Researcher: The target is a DUF7742 domain-containing protein from unclassified Rhodobacterales, possibly just one domain of it.

Target sequence: MRAASGAELLLLARCLSRLPVGKRESVATAIIVETQVAADHLRQTGRLHPFGDGSLLARCHQLSPPPEPVTLDREGLHCVILAAEVLLRHSDP

Starting antibody Fv: VH: DVQLKQSGSSLVQPSQSLSVTCTVSGFSLTDYAVHWVRQSPGKGLEWLGVIRSDGKTNYNAAFISRLSITKDNSKSQVFFKMNSLQARDTAIYYCARNLRSKSPKYGMAYWGQGTSVTVSS VL: DIQVTQTPSSLSASLGGKVTITCKTSQDIDYDLAWYQHKPGKGPRLLIHYGSVLQPGIPSRFSGSGSGRDYSFSISNLEPEDIATYYCLQTRSPRTFGGGTKLEIK

Where is the site?

Modeller: On a mostly helical surface, including target residues V33, Q36, V37, D40, R43, Q44, R89 and H90, with F51 and D92 in loops. Binder residues carry HC (heavy chain) or LC (light chain), the rest are the target's, and numbering is sequential along each chain. All structures and binding effects here are computed, not measured.

Researcher: Is binding enhanced by HC S101L?

Modeller: No, predicted binding is greatly diminished. The serine, in CDR-H3, hydrogen-bonds to Q44, which a leucine side chain cannot do. The candidate has no reliable placement, so the cause is uncertain.

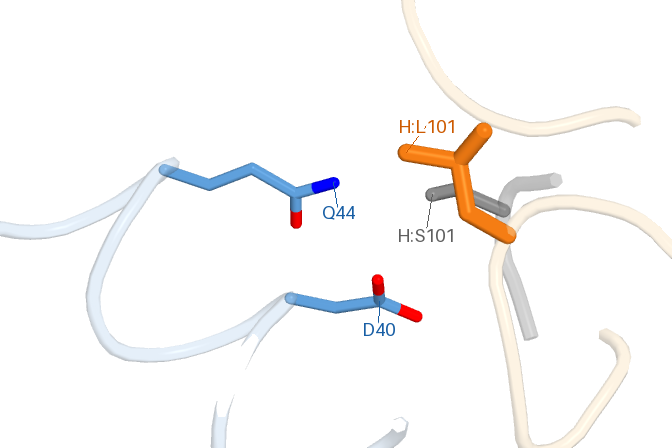
HC S101L overlaid on the earlier pose near D40 and Q44, with the old side chain gray, the new one orange and target residues blue. Each close-up shows one of several predicted models, with close polar atoms joined by dashes; the text follows the consensus of the predictions, so the two can differ.

Researcher: Does HC K102E hold the target more tightly?

Modeller: Seemingly not; its predicted grip loosens sharply. This CDR-H3 lysine sits near the like-charged R43, so reversing its charge looks attractive, yet no dependable pose emerges. Glutamate may be repelled by the nearby D40 and D92.

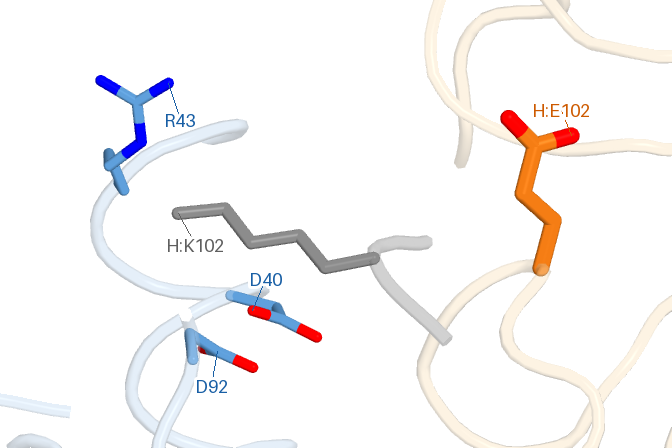
HC K102E overlaid on the earlier pose near D40, R43 and D92.

Researcher: Is HC R100T+Y106E a gain-of-affinity pair?

Modeller: No, it greatly reduces predicted affinity. In CDR-H3, the arginine forms salt bridges with D40 and D92 and hydrogen-bonds to Q36, while the tyrosine lies against V33 and H90, hydrogen-bonding to the latter. Both charge and ring go, and the docking becomes uncertain.

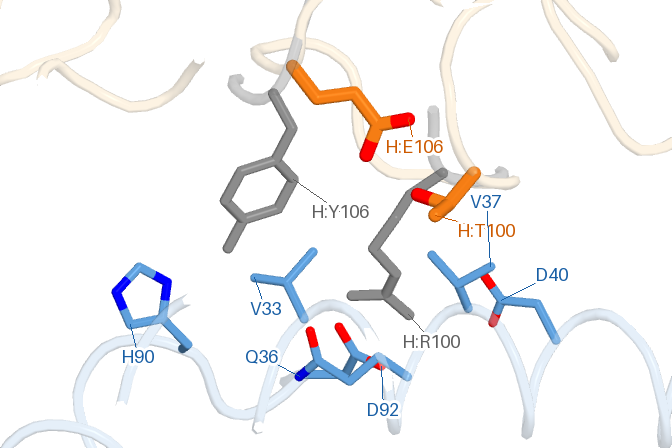
HC R100T+Y106E overlaid on the earlier pose near V33, Q36, D40, H90 and D92.

Researcher: Should HC R100K+Y106R be considered a gain-of-binding candidate?

Modeller: No, it is predicted to lose much of its binding, with no settled pose. Lysine keeps the charge but lacks arginine's broad hydrogen-bonding head, and the new arginine puts a charge beside hydrophobic V33. Either could be responsible.

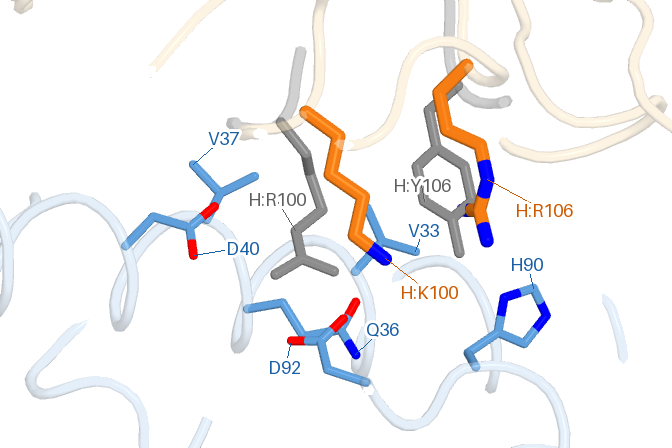
HC R100K+Y106R overlaid on the earlier pose near V33, Q36, D40, H90 and D92.

Researcher: Is HC L99P + LC Y50H a better binder than the best design so far?

Modeller: No, it is predicted to be far poorer. The leucine rests on V37, and the CDR-L2 tyrosine on R89 and H90. Proline may distort CDR-H3, and histidine offers a smaller ring, but without a trustworthy pose I cannot separate their effects.

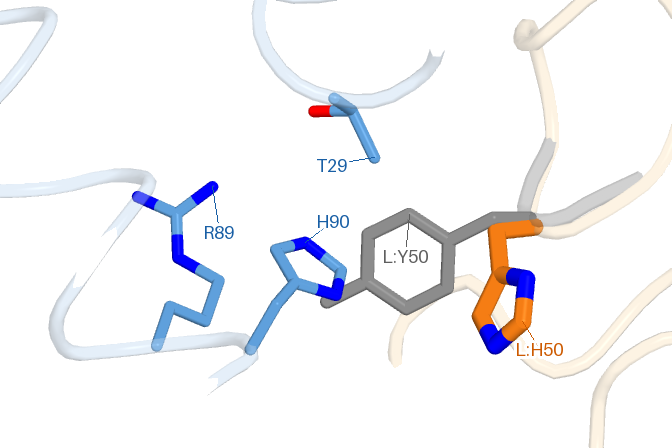
LC Y50H overlaid on the earlier pose near T29, R89 and H90.

Researcher: Is binding enhanced by LC Y50F?

Modeller: No, modelled binding is much diminished and the placement is unclear. Only a hydroxyl is removed, and the tyrosine's contacts with R89 and H90 are packing ones, so they don't explain the drop.

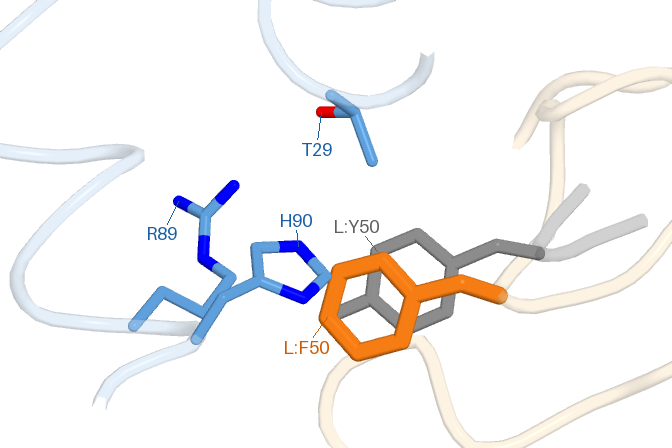
LC Y50F with T29, R89 and H90.

Researcher: Does HC D31N+Y106P grip more tightly?

Modeller: Seemingly not; its predicted hold is far looser, with no convincing pose. The CDR-H1 aspartate, which lies against Q44, loses its charge. Proline removes the ring covering V33 and H90 and constrains the backbone. That seems more disruptive, though neither mutation is tested alone.

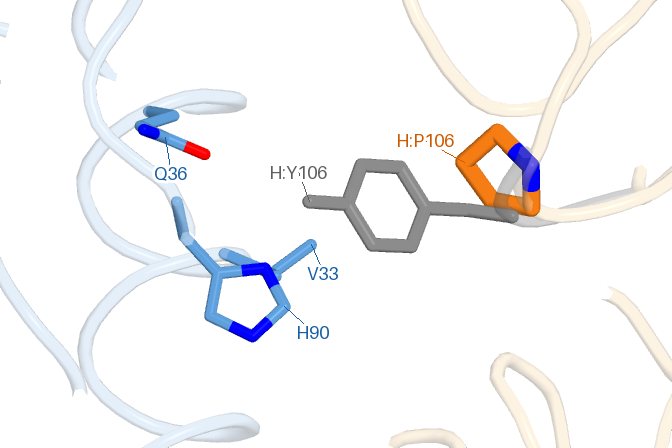
HC Y106P overlaid on the earlier pose near V33, Q36 and H90.

Researcher: Is HC R100H + LC H49F a gain-of-affinity pair?

Modeller: No, it reduces predicted affinity. The framework phenylalanine touches V37 as well as the original V33, but HC H100 merely rests against D40, without the salt bridges or the Q36 bond. The pose shifts: HC S101 gains a hydrogen bond to D40, and HC Y106 leaves H90 to bond with Q36, while HC Y32 loses its bond to Q44. The gains apparently fail to cover the losses.

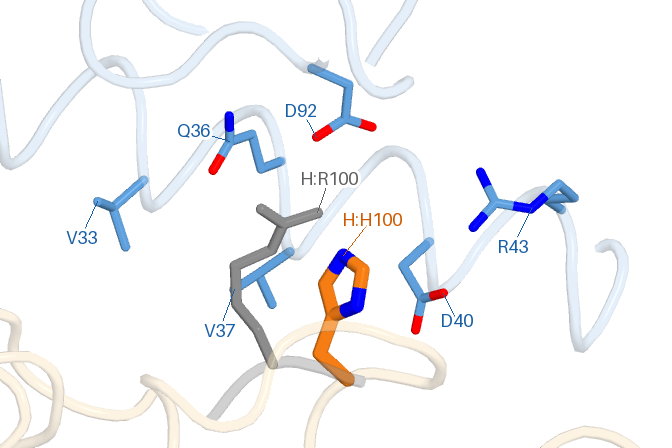
HC R100H with V33, Q36, V37, D40, R43 and D92.

Researcher: Should LC L54Y count as gain-of-binding?

Modeller: No, the predicted loss is large, and the candidate cannot be placed reliably. This CDR-L2 leucine only grazes A30, so its contacts offer no explanation. A bulkier ring might disturb the loop itself.

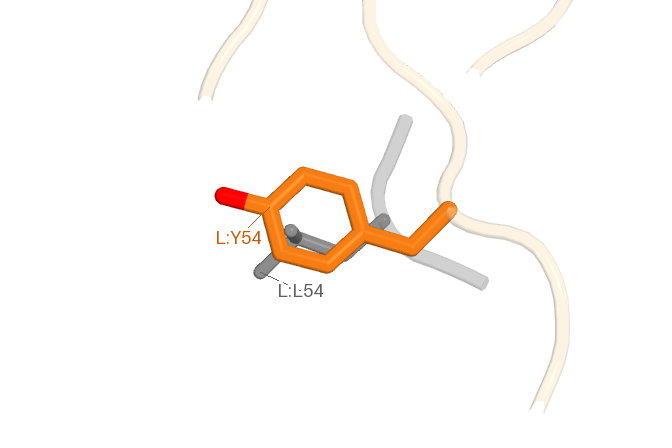
LC L54Y, with no target residue close enough to draw.

Researcher: Is the LC Y50T version a better binder?

Modeller: Yes, it is predicted to be better, and becomes the best design so far. The ring against R89 and H90 gives way to a threonine that just brushes T29 and H90. Less bulk may let the partners settle together, which would fit phenylalanine's poor showing, although it doesn't explain why phenylalanine trails tyrosine.

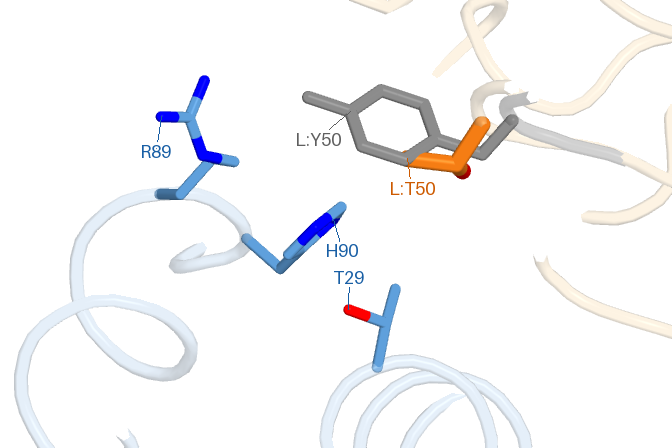
LC Y50T with T29, R89 and H90.

Researcher: With LC Y50T in place, is binding enhanced by HC S101L?

Modeller: No, predicted binding is essentially unaltered, so the serine stays. Leucine gives up the Q44 bond but lies against D40 and R43, its backbone bonding to D40. Q44 loses HC Y32's hydrogen bond and gains others from HC D31 and the HC S28 backbone. These changes seem to cancel. The mutation was very costly earlier, so its effect appears to depend on the background.

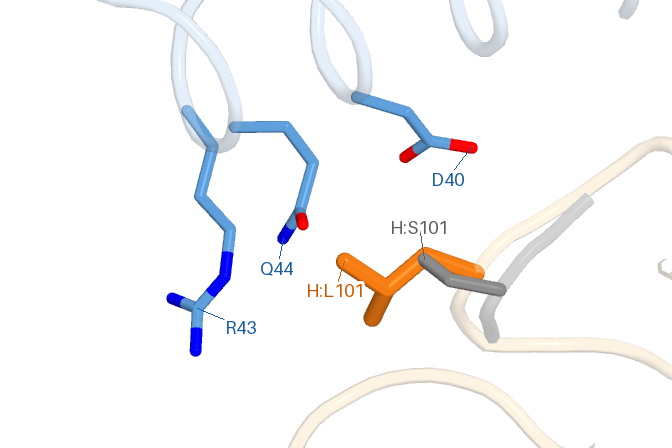
HC S101L with D40, R43 and Q44.

Researcher: Does LC D30V+S52A hold on more tightly?

Modeller: Seemingly not; its modelled grip is much weaker. In the best design so far, the CDR-L1 aspartate forms a salt bridge with R89, whereas valine makes no lasting contact. LC position 52 just skims S26 as either residue, making the lost charge pair the likelier cause.

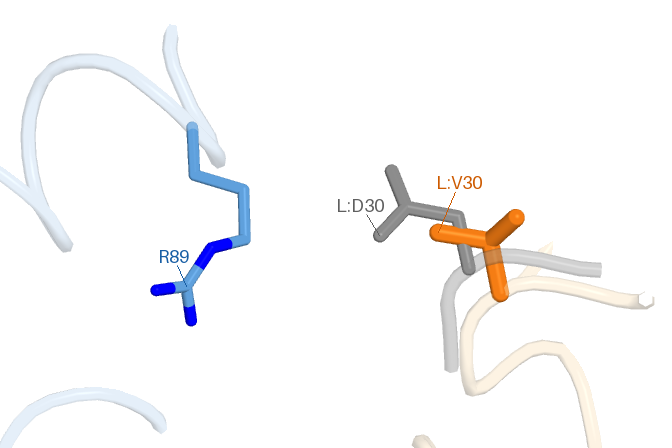
LC D30V with R89.

Researcher: Is HC S101R a gain-of-affinity mutation?

Modeller: No, predicted affinity falls steeply, leaving no credible pose. A small hydrogen-bonding partner for Q44 becomes a long, positive side chain near R43. Since leucine is tolerated in this background, repulsion or extra length is more plausible than the lost bond alone.

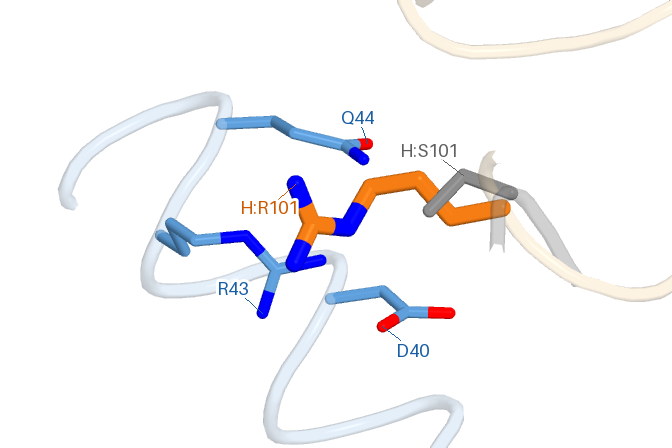
HC S101R overlaid on the earlier pose near D40, R43 and Q44.

Researcher: Should HC S101R+Y106T be considered gain-of-binding?

Modeller: No, it is expected to lose binding heavily, and its docking is unresolved. Threonine probably cannot span V33 and H90 as tyrosine does. However, HC S101R is already damaging alone, so this says little about the threonine.

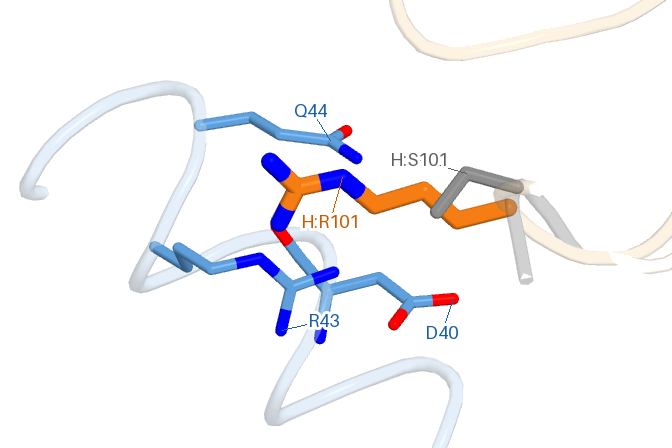
HC S101R overlaid on the earlier pose beside D40, R43 and Q44.

Researcher: Is HC K105E+Y106H better than the best design so far?

Modeller: No, it is a much poorer binder in the predictions, with no firm placement. The CDR-H3 lysine only brushes R89 and H90. Glutamate might complement R89, but any benefit is hidden. Histidine is shorter than tyrosine and may miss its V33 and H90 contacts.

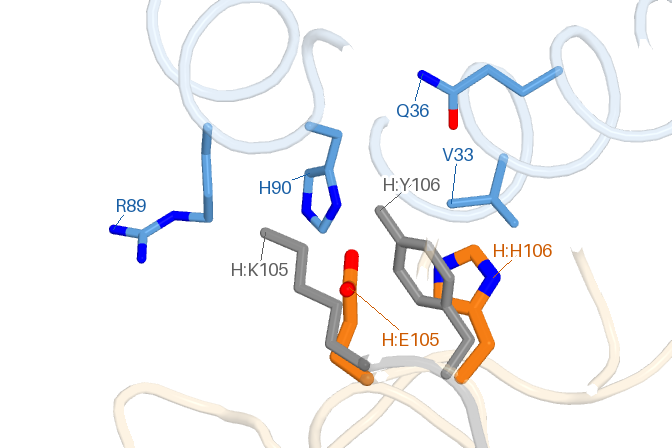
HC K105E+Y106H overlaid on the earlier pose near V33, Q36, R89 and H90.

Researcher: Is binding enhanced by HC Y32S + LC P56Y?

Modeller: Yes, predicted binding is enhanced, and both mutations are carried forward. The CDR-H1 serine keeps the Q44 hydrogen bond without the ring's packing. The CDR-L2 tyrosine lies against F51, a suitable aromatic partner, though the proline's E34 contact goes. Elsewhere, HC D31 gains a salt bridge with R43, HC R100 reaches V33, and the HC S101 backbone bonds to D40. This suggests a snugger fit, but neither mutation can take the credit alone.

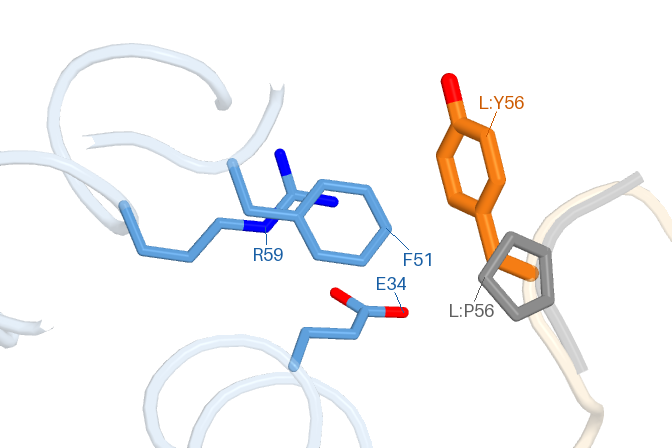
LC P56Y with E34, F51 and R59.

Researcher: Does HC Y106F hold the target more tightly?

Modeller: Seemingly not; its predicted grip loosens greatly. The ring still covers V33 and H90, but without the hydroxyl the H90 hydrogen bond disappears. HC L99 gains contact with V33, while HC S32 loses its Q44 bond, HC R100 leaves V33 and HC K102 leaves D92. The hydroxyl probably helps position the wider interface.

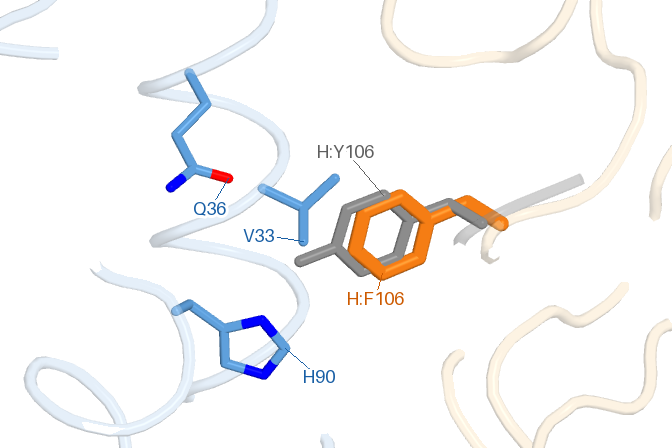
HC Y106F with V33, Q36 and H90.

Researcher: Which design is best overall?

Modeller: The one combining HC Y32S with LC Y50T+P56Y. It is predicted to bind far better than the start, with a confidently modelled interface.

Final sequence: VH: DVQLKQSGSSLVQPSQSLSVTCTVSGFSLTDSAVHWVRQSPGKGLEWLGVIRSDGKTNYNAAFISRLSITKDNSKSQVFFKMNSLQARDTAIYYCARNLRSKSPKYGMAYWGQGTSVTVSS VL: DIQVTQTPSSLSASLGGKVTITCKTSQDIDYDLAWYQHKPGKGPRLLIHTGSVLQYGIPSRFSGSGSGRDYSFSISNLEPEDIATYYCLQTRSPRTFGGGTKLEIK

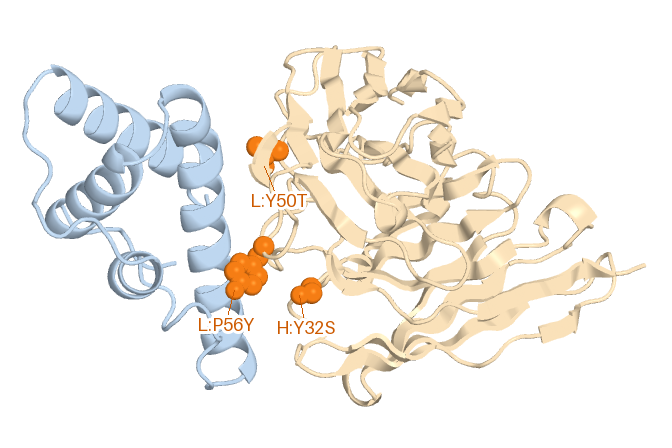
The final complex, with the target pale blue, the binder pale orange and side chains differing from the start as orange spheres.

Researcher: What does this target want from a binder?

Modeller: The predictions favor a CDR-H3 that combines charge pairing with packing: arginine at HC 100 for Q36, D40 and D92, and tyrosine at HC 106 for V33 and H90. The tyrosine's hydroxyl is tested in isolation, whereas the arginine is only changed alongside other mutations. Serine at HC 101 hydrogen-bonds to D40 and R43 in the final design, and HC L99, LC H49 and LC V53 pack against V37, V33 and A30 respectively.

Around that core, they favor aspartate at HC 31 for R43 and Q44, small threonine at LC 50, and serine at HC 32 for Q44 paired with tyrosine at LC 56 for F51. Aspartate at LC 30 seems worth keeping, although its R89 salt bridge is not among the final design's main contacts.

They disfavor removing the HC Y106 hydroxyl, arginine at HC 101, glutamate at HC 102 despite the neighbouring R43, and phenylalanine at LC 50 or tyrosine at LC 54.